# Fitting a minibinder to a DUF2164 family protein

How can a small protein cover a greasy surface while satisfying the polar groups around it? The target, a DUF2164 family protein from Lysinibacillus, posed this problem with a mostly helical site where aliphatic and aromatic side chains lay beside amides and carboxylates.

Target sequence: MIFSLGVRFVLKNFTDDQIQFILGEIQNYYLNERNEKISTNEANKVLEFFNYSIAPFFYNAILNDVIELVERQYSQLSGEIVNLQKMSMKETIKN

The starting binder, with 65 residues: NNESPAALSAKEQERQRTIAIYSLEFLINVLQDVINGDVGIDLSDEKKQILRNEIDDLKAAIAAL

Predicted complex (target, then binder):
């Protein structure tokens, strides 16, 4: 289920300009690393392979990193609230 | 082929800026999908607000590039 959703979201999350940039990067890789000049259609087939076979693993890793970010920031905020409560208690006791 | 070293450095700098912008835009879209419930992750409203604040920060980072 998540694997299939990841594949759909990778393609859905790119604009046309971003796709054209990525296709150019694929073409540059072939030219620079393999001395092959490939067409845009050939580059698109490489992108489709990446999107089907590889991208879901990276997308799921990104989602895990998002959860870790949220949990860390939530924990930091909760600690700040507890500290403010302790400061308020100290002022009340002092009086 | 016939570009000067300075022009090649400028092209590489612009390529790196484009990658940074497009990477941040992609991340914003991922965060929005998480907030919208489109990826099967269930977050509390408080945790979703953390993500909305992160999206605002990412948009500011893009504007600074």
């Amino acid at each position: 289920m998540i694997f299939s959703l990841g594949v759909r979201f990778v393609l859905k999350n790119f604009t046309d300009d971003q796709i054209q940039f990525i296709l150019g990067e694929i073409q540059n890789y072939y030219l620079n690393e393999r001395n092959e000049k490939i067409s845009t259609n050939e580059a698109n087939k490489v992108l489709e392979f990446f999107n089907y076979s590889i991208a879901p693993f990276f997308y799921n890793a990104i989602l895990n990193d998002v959860i870790e970010l949220v949990e860390r920031q939530y924990s930091q905020l909760s600690g700040e609230i507890v500290n403010l409560q302790k400061m308020s208690m100290k002022e009340t006791i002092k009086n | 082929n016939n570009e000067s070293p300075a022009a090649l450095s400028a092209k590489e700098q612009e390529r790196q800026r484009t990658i940074a912008i497009y990477s941040l835009e992609f991340l914003i879209n991922v965060l929005q999908d998480v907030i919208n419930g489109d990826v099967g992750i269930d977050l509390s409203d408080e945790k979703k607000q953390i993500l909305r604040n992160e999206i605002d920060d990412l948009k500011a980072a893009i504007a600074a590039l």

Every structure, and every gain, loss or lack of change, was estimated by computation and not measured. Each step mutated the best design so far, called the parent. Residues belong to the binder unless marked as the target's.

## 1. Positions 15, 18, 46 and 47

The first helix received R to E at position 15 and T to F at 18; the second, E to L at 46 and K to A at 47. R15 and K47 had formed salt bridges with target E25 and E71, respectively. T18 had rested on target F21, and E46 had grazed target Y74.

The variant was far less likely to bind, by the model, and was dropped. No reliable pose emerged. Losing positive charges opposite glutamates may have contributed, though no mutation was isolated.

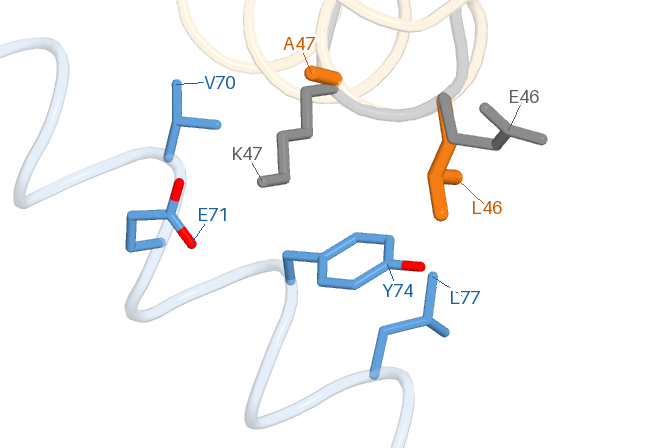
K to A at 47 and E to L at 46, overlaid on the parent's pose, with old side chains gray, new ones orange, and target V70, E71 and Y74 blue. Only one of the repeated predictions is pictured each time, with dashes for its possible hydrogen bonds; the text follows the consensus of the predictions, so the two can differ.

## 2. Position 24

L to R at position 24 changed a first-helix residue with no persistent target contact.

This was predicted to stabilize the complex, and the variant became the parent. Arginine made no lasting contact either, although I50 gained packing against target V70. A charged side chain may have suited this position better, helping indirectly.

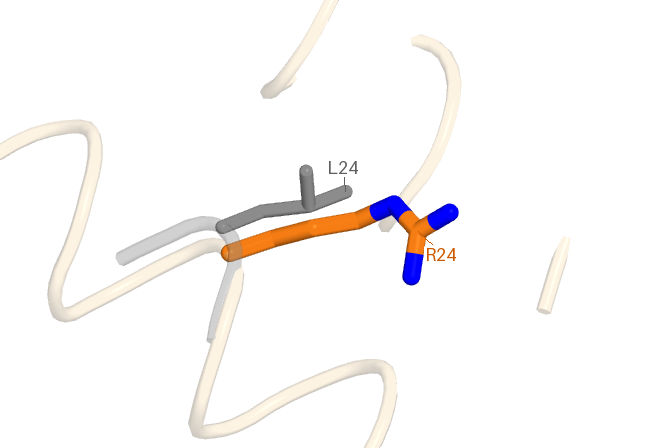
L to R at 24, with no target residue near enough to draw.

## 3. Positions 38, 39, 41 and 47

In the connecting loop, D to E at position 38, V to A at 39 and I to K at 41 accompanied K to Q at 47. D38 had lacked a steady partner, V39 had brushed target F9 and Y59, I41 had touched target I67, and K47 had paired with target E71.

A weaker binder was expected, so the parent stayed. None of the mutated loop residues held a contact, and Q47 retained only target V70. Lost nonpolar packing and the missing salt bridge were both plausible causes.

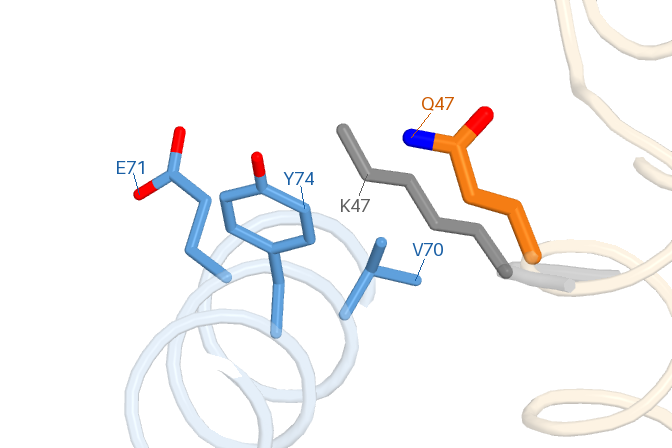
K to Q at 47, beside target V70, E71 and Y74.

## 4. Position 38

D to E at position 38 was tried alone, lengthening a loop acid with no steady partner.

Predicted stability was essentially unchanged, and the parent was retained. E38 also found no partner, suggesting that the other mutations caused the loss in step 3.

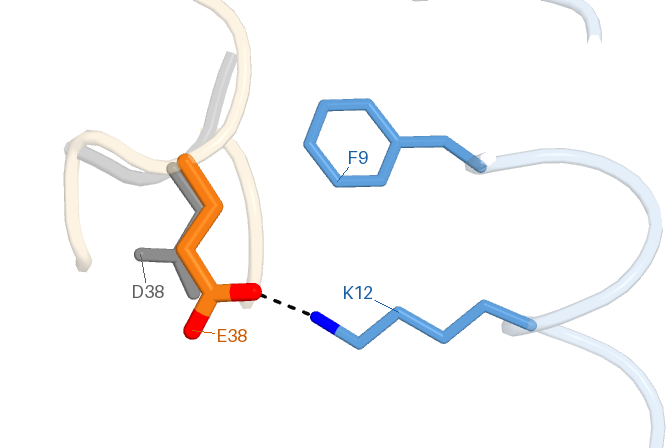
D to E at 38, near target F9 and K12.

## 5. Positions 29, 31, 33 and 39

This step combined N to S at position 29, L to Y at 31, D to E at 33 and V to A at 39. N29 and D33 had hydrogen-bonded to target N13, with D33 also pairing with target K12. L31 had touched target V66, while V39 had skimmed target F9 and Y59.

The combination was expected to be a stronger binder and was carried forward. S29 bonded to target N13, and Y31 stayed on target V66. E33 gave up the salt bridge but hydrogen-bonded to target N13 and Y59, while A39 settled against target L63. Glutamate's longer reach and a closer-fitting loop may have helped, but their effects were not separated.

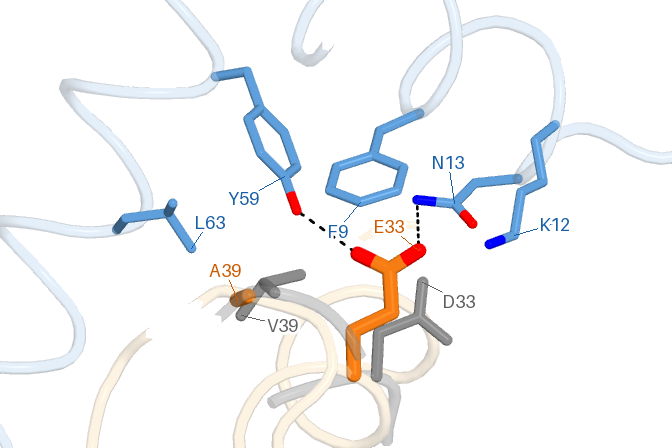
D to E at 33 and V to A at 39, with target K12, N13, Y59 and L63.

## 6. Positions 22, 38, 46 and 51

The mutations were Y to M at position 22, D to E at 38, E to K at 46 and L to D at 51. Y22 had lain against target Q18 and F21, E46 against target Y74, and L51 against target V66 and V70; D38 had been unengaged.

Together they were predicted to destabilize the complex greatly and were discarded. The binder could not be placed with confidence. Burying aspartate against valines is costly, and removing the tyrosine ring may also have hurt.

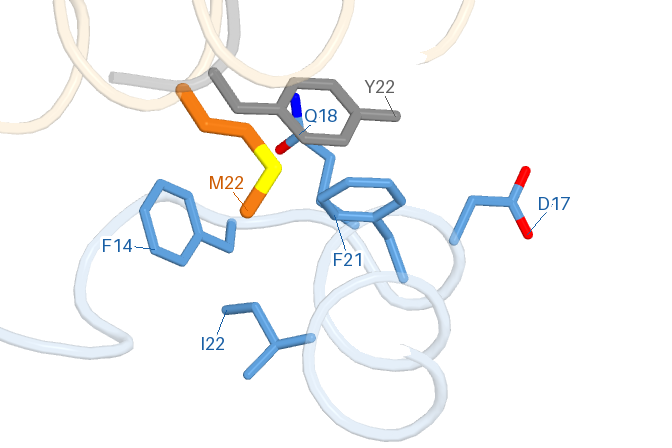
Y to M at 22, with target D17, Q18 and F21.

## 7. Positions 25, 29, 39 and 46

E to Q at position 25 came with S to A at 29, A to F at 39 and E to Q at 46. The old residues had contacted target Q18, N13, L63 and Y74, respectively.

By the model, binding became less likely, and the parent stood. Q25 and Q46 kept their partners, but A29 lost the hydrogen bond. F39 reached target Y59 and L63 while I41 lost target L63, perhaps because the ring crowded the loop.

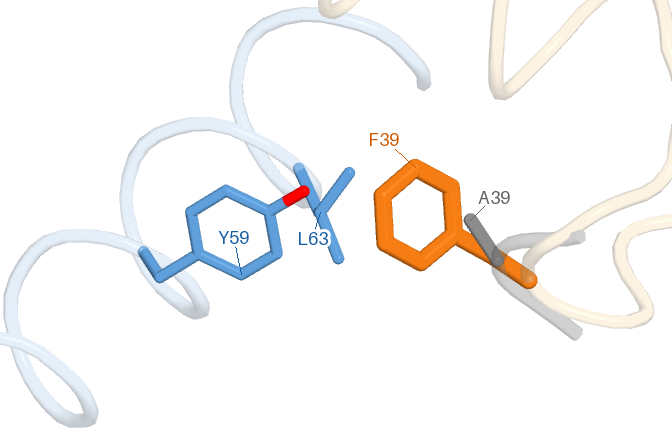
A to F at 39, beside target Y59 and L63.

## 8. Position 9

S to T at position 9 added a methyl group to a first-helix residue outside the interface.

The variant was expected to bind about equally well and was not kept. Threonine likewise made no regular contact.

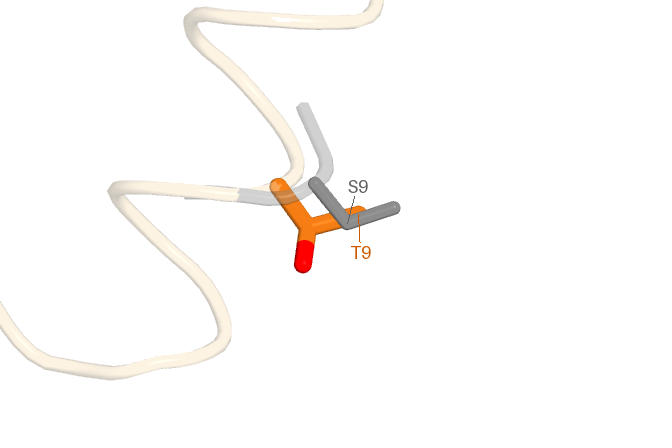
S to T at 9, with no target residue within drawing range.

## 9. Positions 19, 30, 41 and 54

This step made I to M at position 19, V to A at 30, I to L at 41 and E to Y at 54. I19 had touched target F21; V30, target Y59; I41, target L63 and I67; and E54, target L69 and Q73.

A much weaker binder was expected, and the parent remained. Y54 spread over target V66, L69, V70 and Q73, but the loop let go of target L63, and L51 lost target V66. Broader contact at one position apparently did not offset disturbed packing elsewhere.

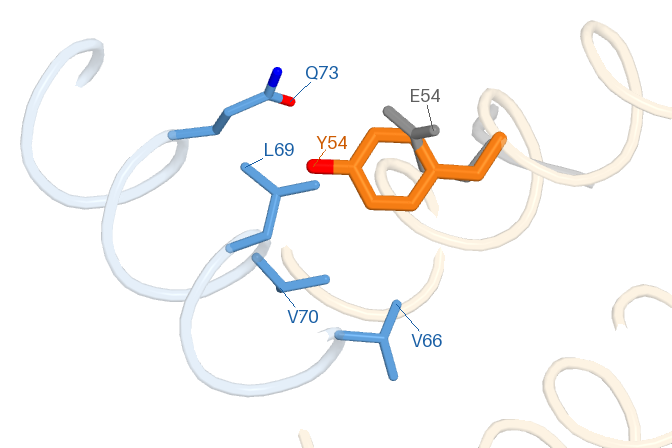
E to Y at 54, with target V66, L69, V70 and Q73.

## 10. Positions 22, 30, 33 and 38

Y to Q at position 22 joined V to W at 30, E to W at 33 and D to F at the unengaged 38. Y22 had met target Q18 and F21, V30 had met target Y59, and E33 had bonded to target N13 and Y59.

Severe destabilization was predicted, so none was kept. There was no dependable pose to inspect. The tryptophans may have been too bulky, or the ring at 22 may have been missed.

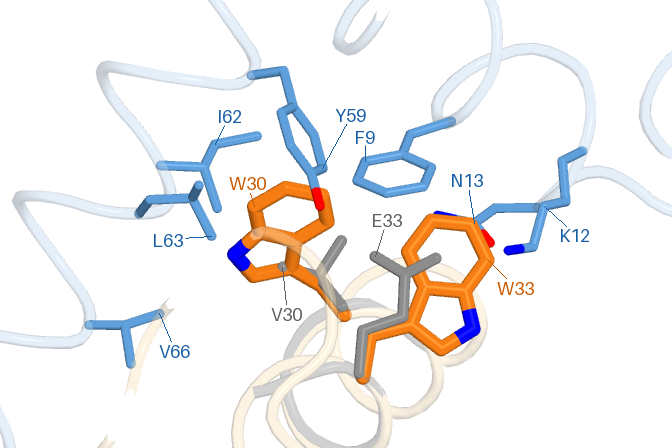
V to W at 30 and E to W at 33, overlaid on the parent's pose near target N13, Y59 and I62.

## 11. Position 38

D to E at position 38, still without a steady contact, was retried in the current parent.

The model found binding about as likely as before, and aspartate stayed. The longer acid again engaged nothing consistently.

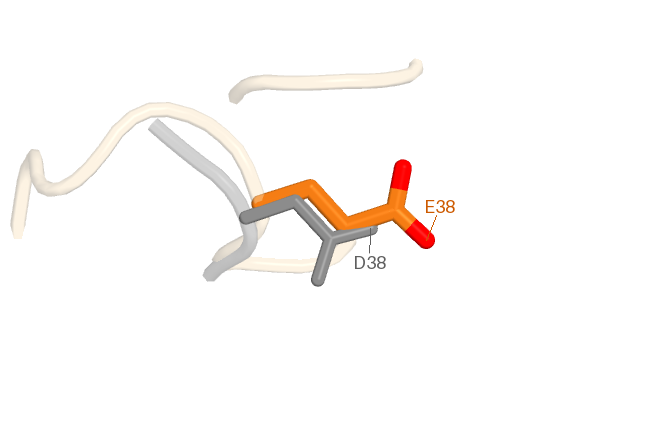
D to E at 38, with no target residue close enough to show.

## 12. Position 22

Y to Q at position 22, alone, replaced the ring lying against target Q18 and F21.

This was predicted to destabilize the complex sharply and was rejected. No trustworthy pose remained. Glutamine probably could not replace the broad aromatic surface, a loss that alone could have accounted for step 10.

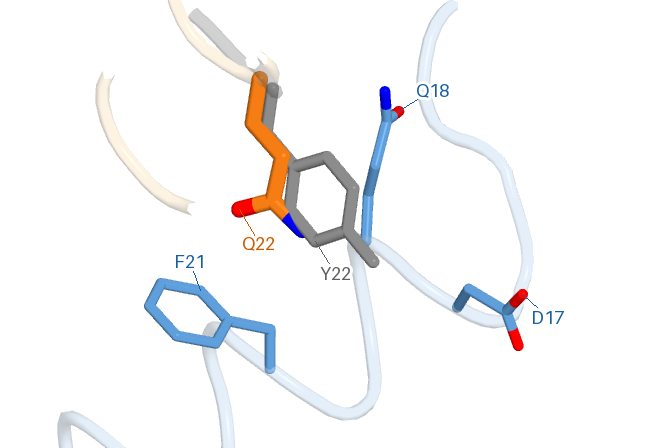
Y to Q at 22, overlaid on the parent's pose beside target D17, Q18 and F21.

## 13. Positions 19, 22, 33 and 41

I to K at position 19 was combined with Y to Q at 22, E to Y at 33 and I to V at 41. I19 and Y22 had shared target F21, E33 had bonded to target N13 and Y59, and I41 had covered target L63 and I67.

The model made this variant far less likely to bind, and it was set aside. Its placement was uncertain; the added mutations evidently did not rescue Q22.

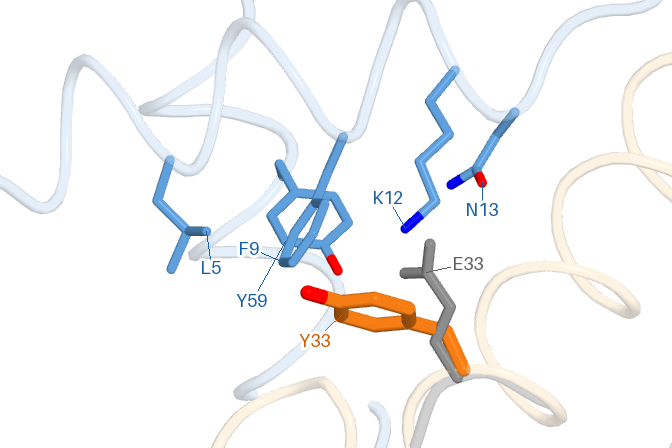
E to Y at 33, overlaid on the parent's pose near target K12, N13 and Y59.

## 14. Positions 6, 38, 46 and 57

The mutations were A to N at position 6, D to E at 38, E to P at 46 and D to K at 57. Only E46 had held a contact, with target Y74.

The set was predicted to stabilize the complex and gave the new parent. P46 still leaned on target Y74 and the others remained unengaged, so contacts did not explain the gain. Proline near the start of the second helix might have steadied the backbone.

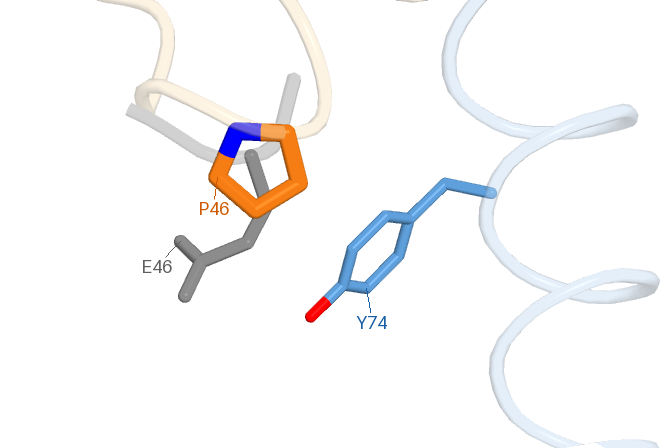
E to P at 46, beside target Y74.

## 15. Position 30

V to A at position 30 shortened a side chain resting on target Y59.

The result was expected to be a far weaker binder, so valine stayed. A30 still touched target Y59, and contacts appeared elsewhere, including F26 with that same tyrosine. The contacts alone did not explain the loss; valine probably filled space that alanine could not.

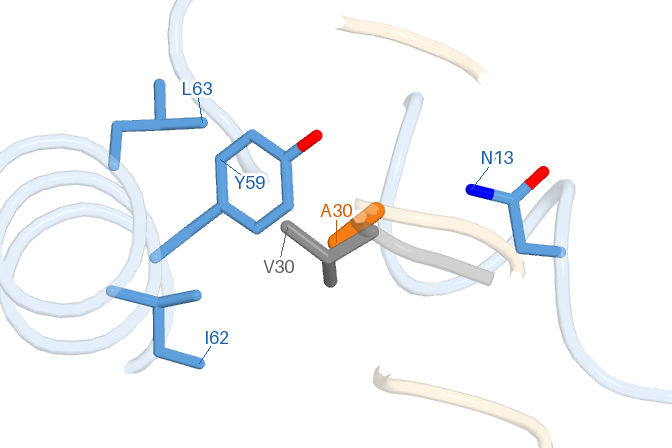
V to A at 30, with target N13, Y59, I62 and L63.

## 16. Position 47

K to A at position 47 replaced a lysine that had lain along target V70 and Y74 and paired with target E71.

Destabilization was predicted, and lysine was retained. A47 touched only target V70, while V34, I41 and P46 also lost packing. Lysine seemed to contribute both its charge and its hydrocarbon stem.

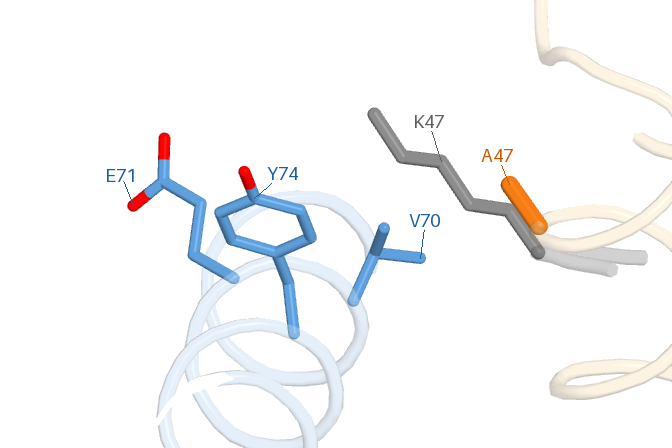
K to A at 47, with target V70, E71 and Y74.

## 17. Position 58

L to K at position 58 altered a second-helix residue with no sustained target contact.

Expected binding hardly moved, leaving the parent in place. Lysine also stayed out of the interface.

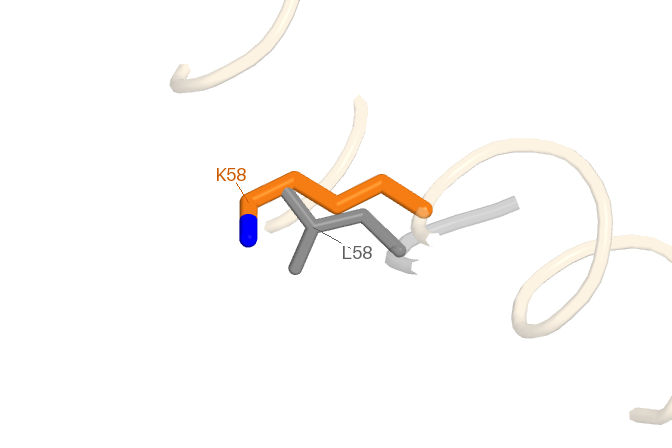
L to K at 58, with no target residue near enough to appear.

## 18. Positions 25, 29, 33 and 41

E to D at position 25, S to D at 29 and E to D at 33 changed residues that had hydrogen-bonded to target Q18, N13 and Y59. I to A at 41 shortened the side chain covering target L63 and I67.

This variant was less likely to bind, by the model, and was not adopted. D25 only grazed target Q18, neither D29 nor D33 bonded to target N13, and A41 scarcely reached target I67. Shorter reach probably outweighed a new salt bridge between E38 and target K12.

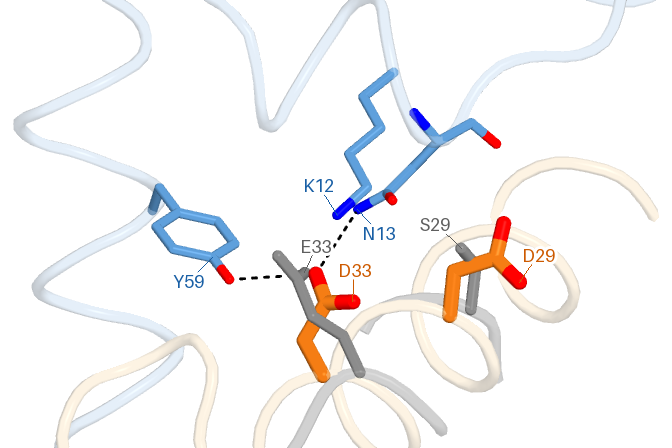
E to D at 33 and S to D at 29, with target K12, N13 and Y59.

## What the target wants

The best design, carrying the mutations of steps 2, 5 and 14: NNESPNALSAKEQERQRTIAIYSREFLISVYQEVINGEAGIDLSDPKKQILRNEIDKLKAAIAAL

It was expected to be a far stronger binder than the starting design, and its interface was modelled with confidence.

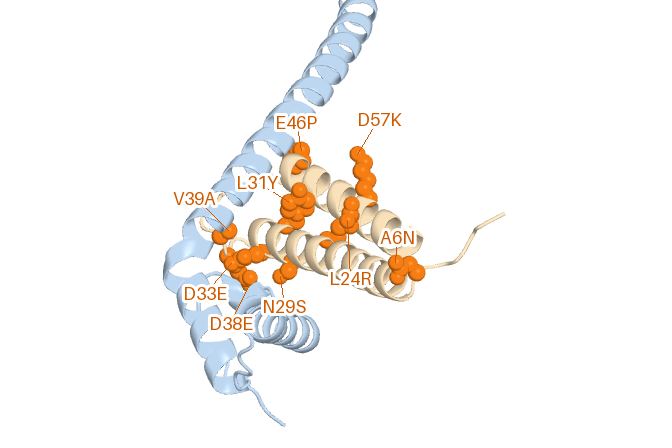
The final complex, with the target pale blue, the binder pale orange and side chains that differ from the start as orange spheres.

The predictions favored an aromatic Y22 against target Q18 and F21, a branched V30 against target Y59, and a long, positive K47 reaching target E71. Single mutations supported each choice.

Evidence elsewhere came from contacts and combined mutations. It favored nonpolar packing by F26, A39, I41, I50 and L51, a positive R15 opposite target E25, and hydrogen bonds from E25, S29 and E33 to target Q18, N13 and Y59.

Positions 9, 38 and 58 tolerated the single mutations tried. The predictions argued against removing the ring at 22 or trimming 30 or 47 to alanine and, less directly, against shortening the hydrogen-bonding acids or placing charge at 41 or 51.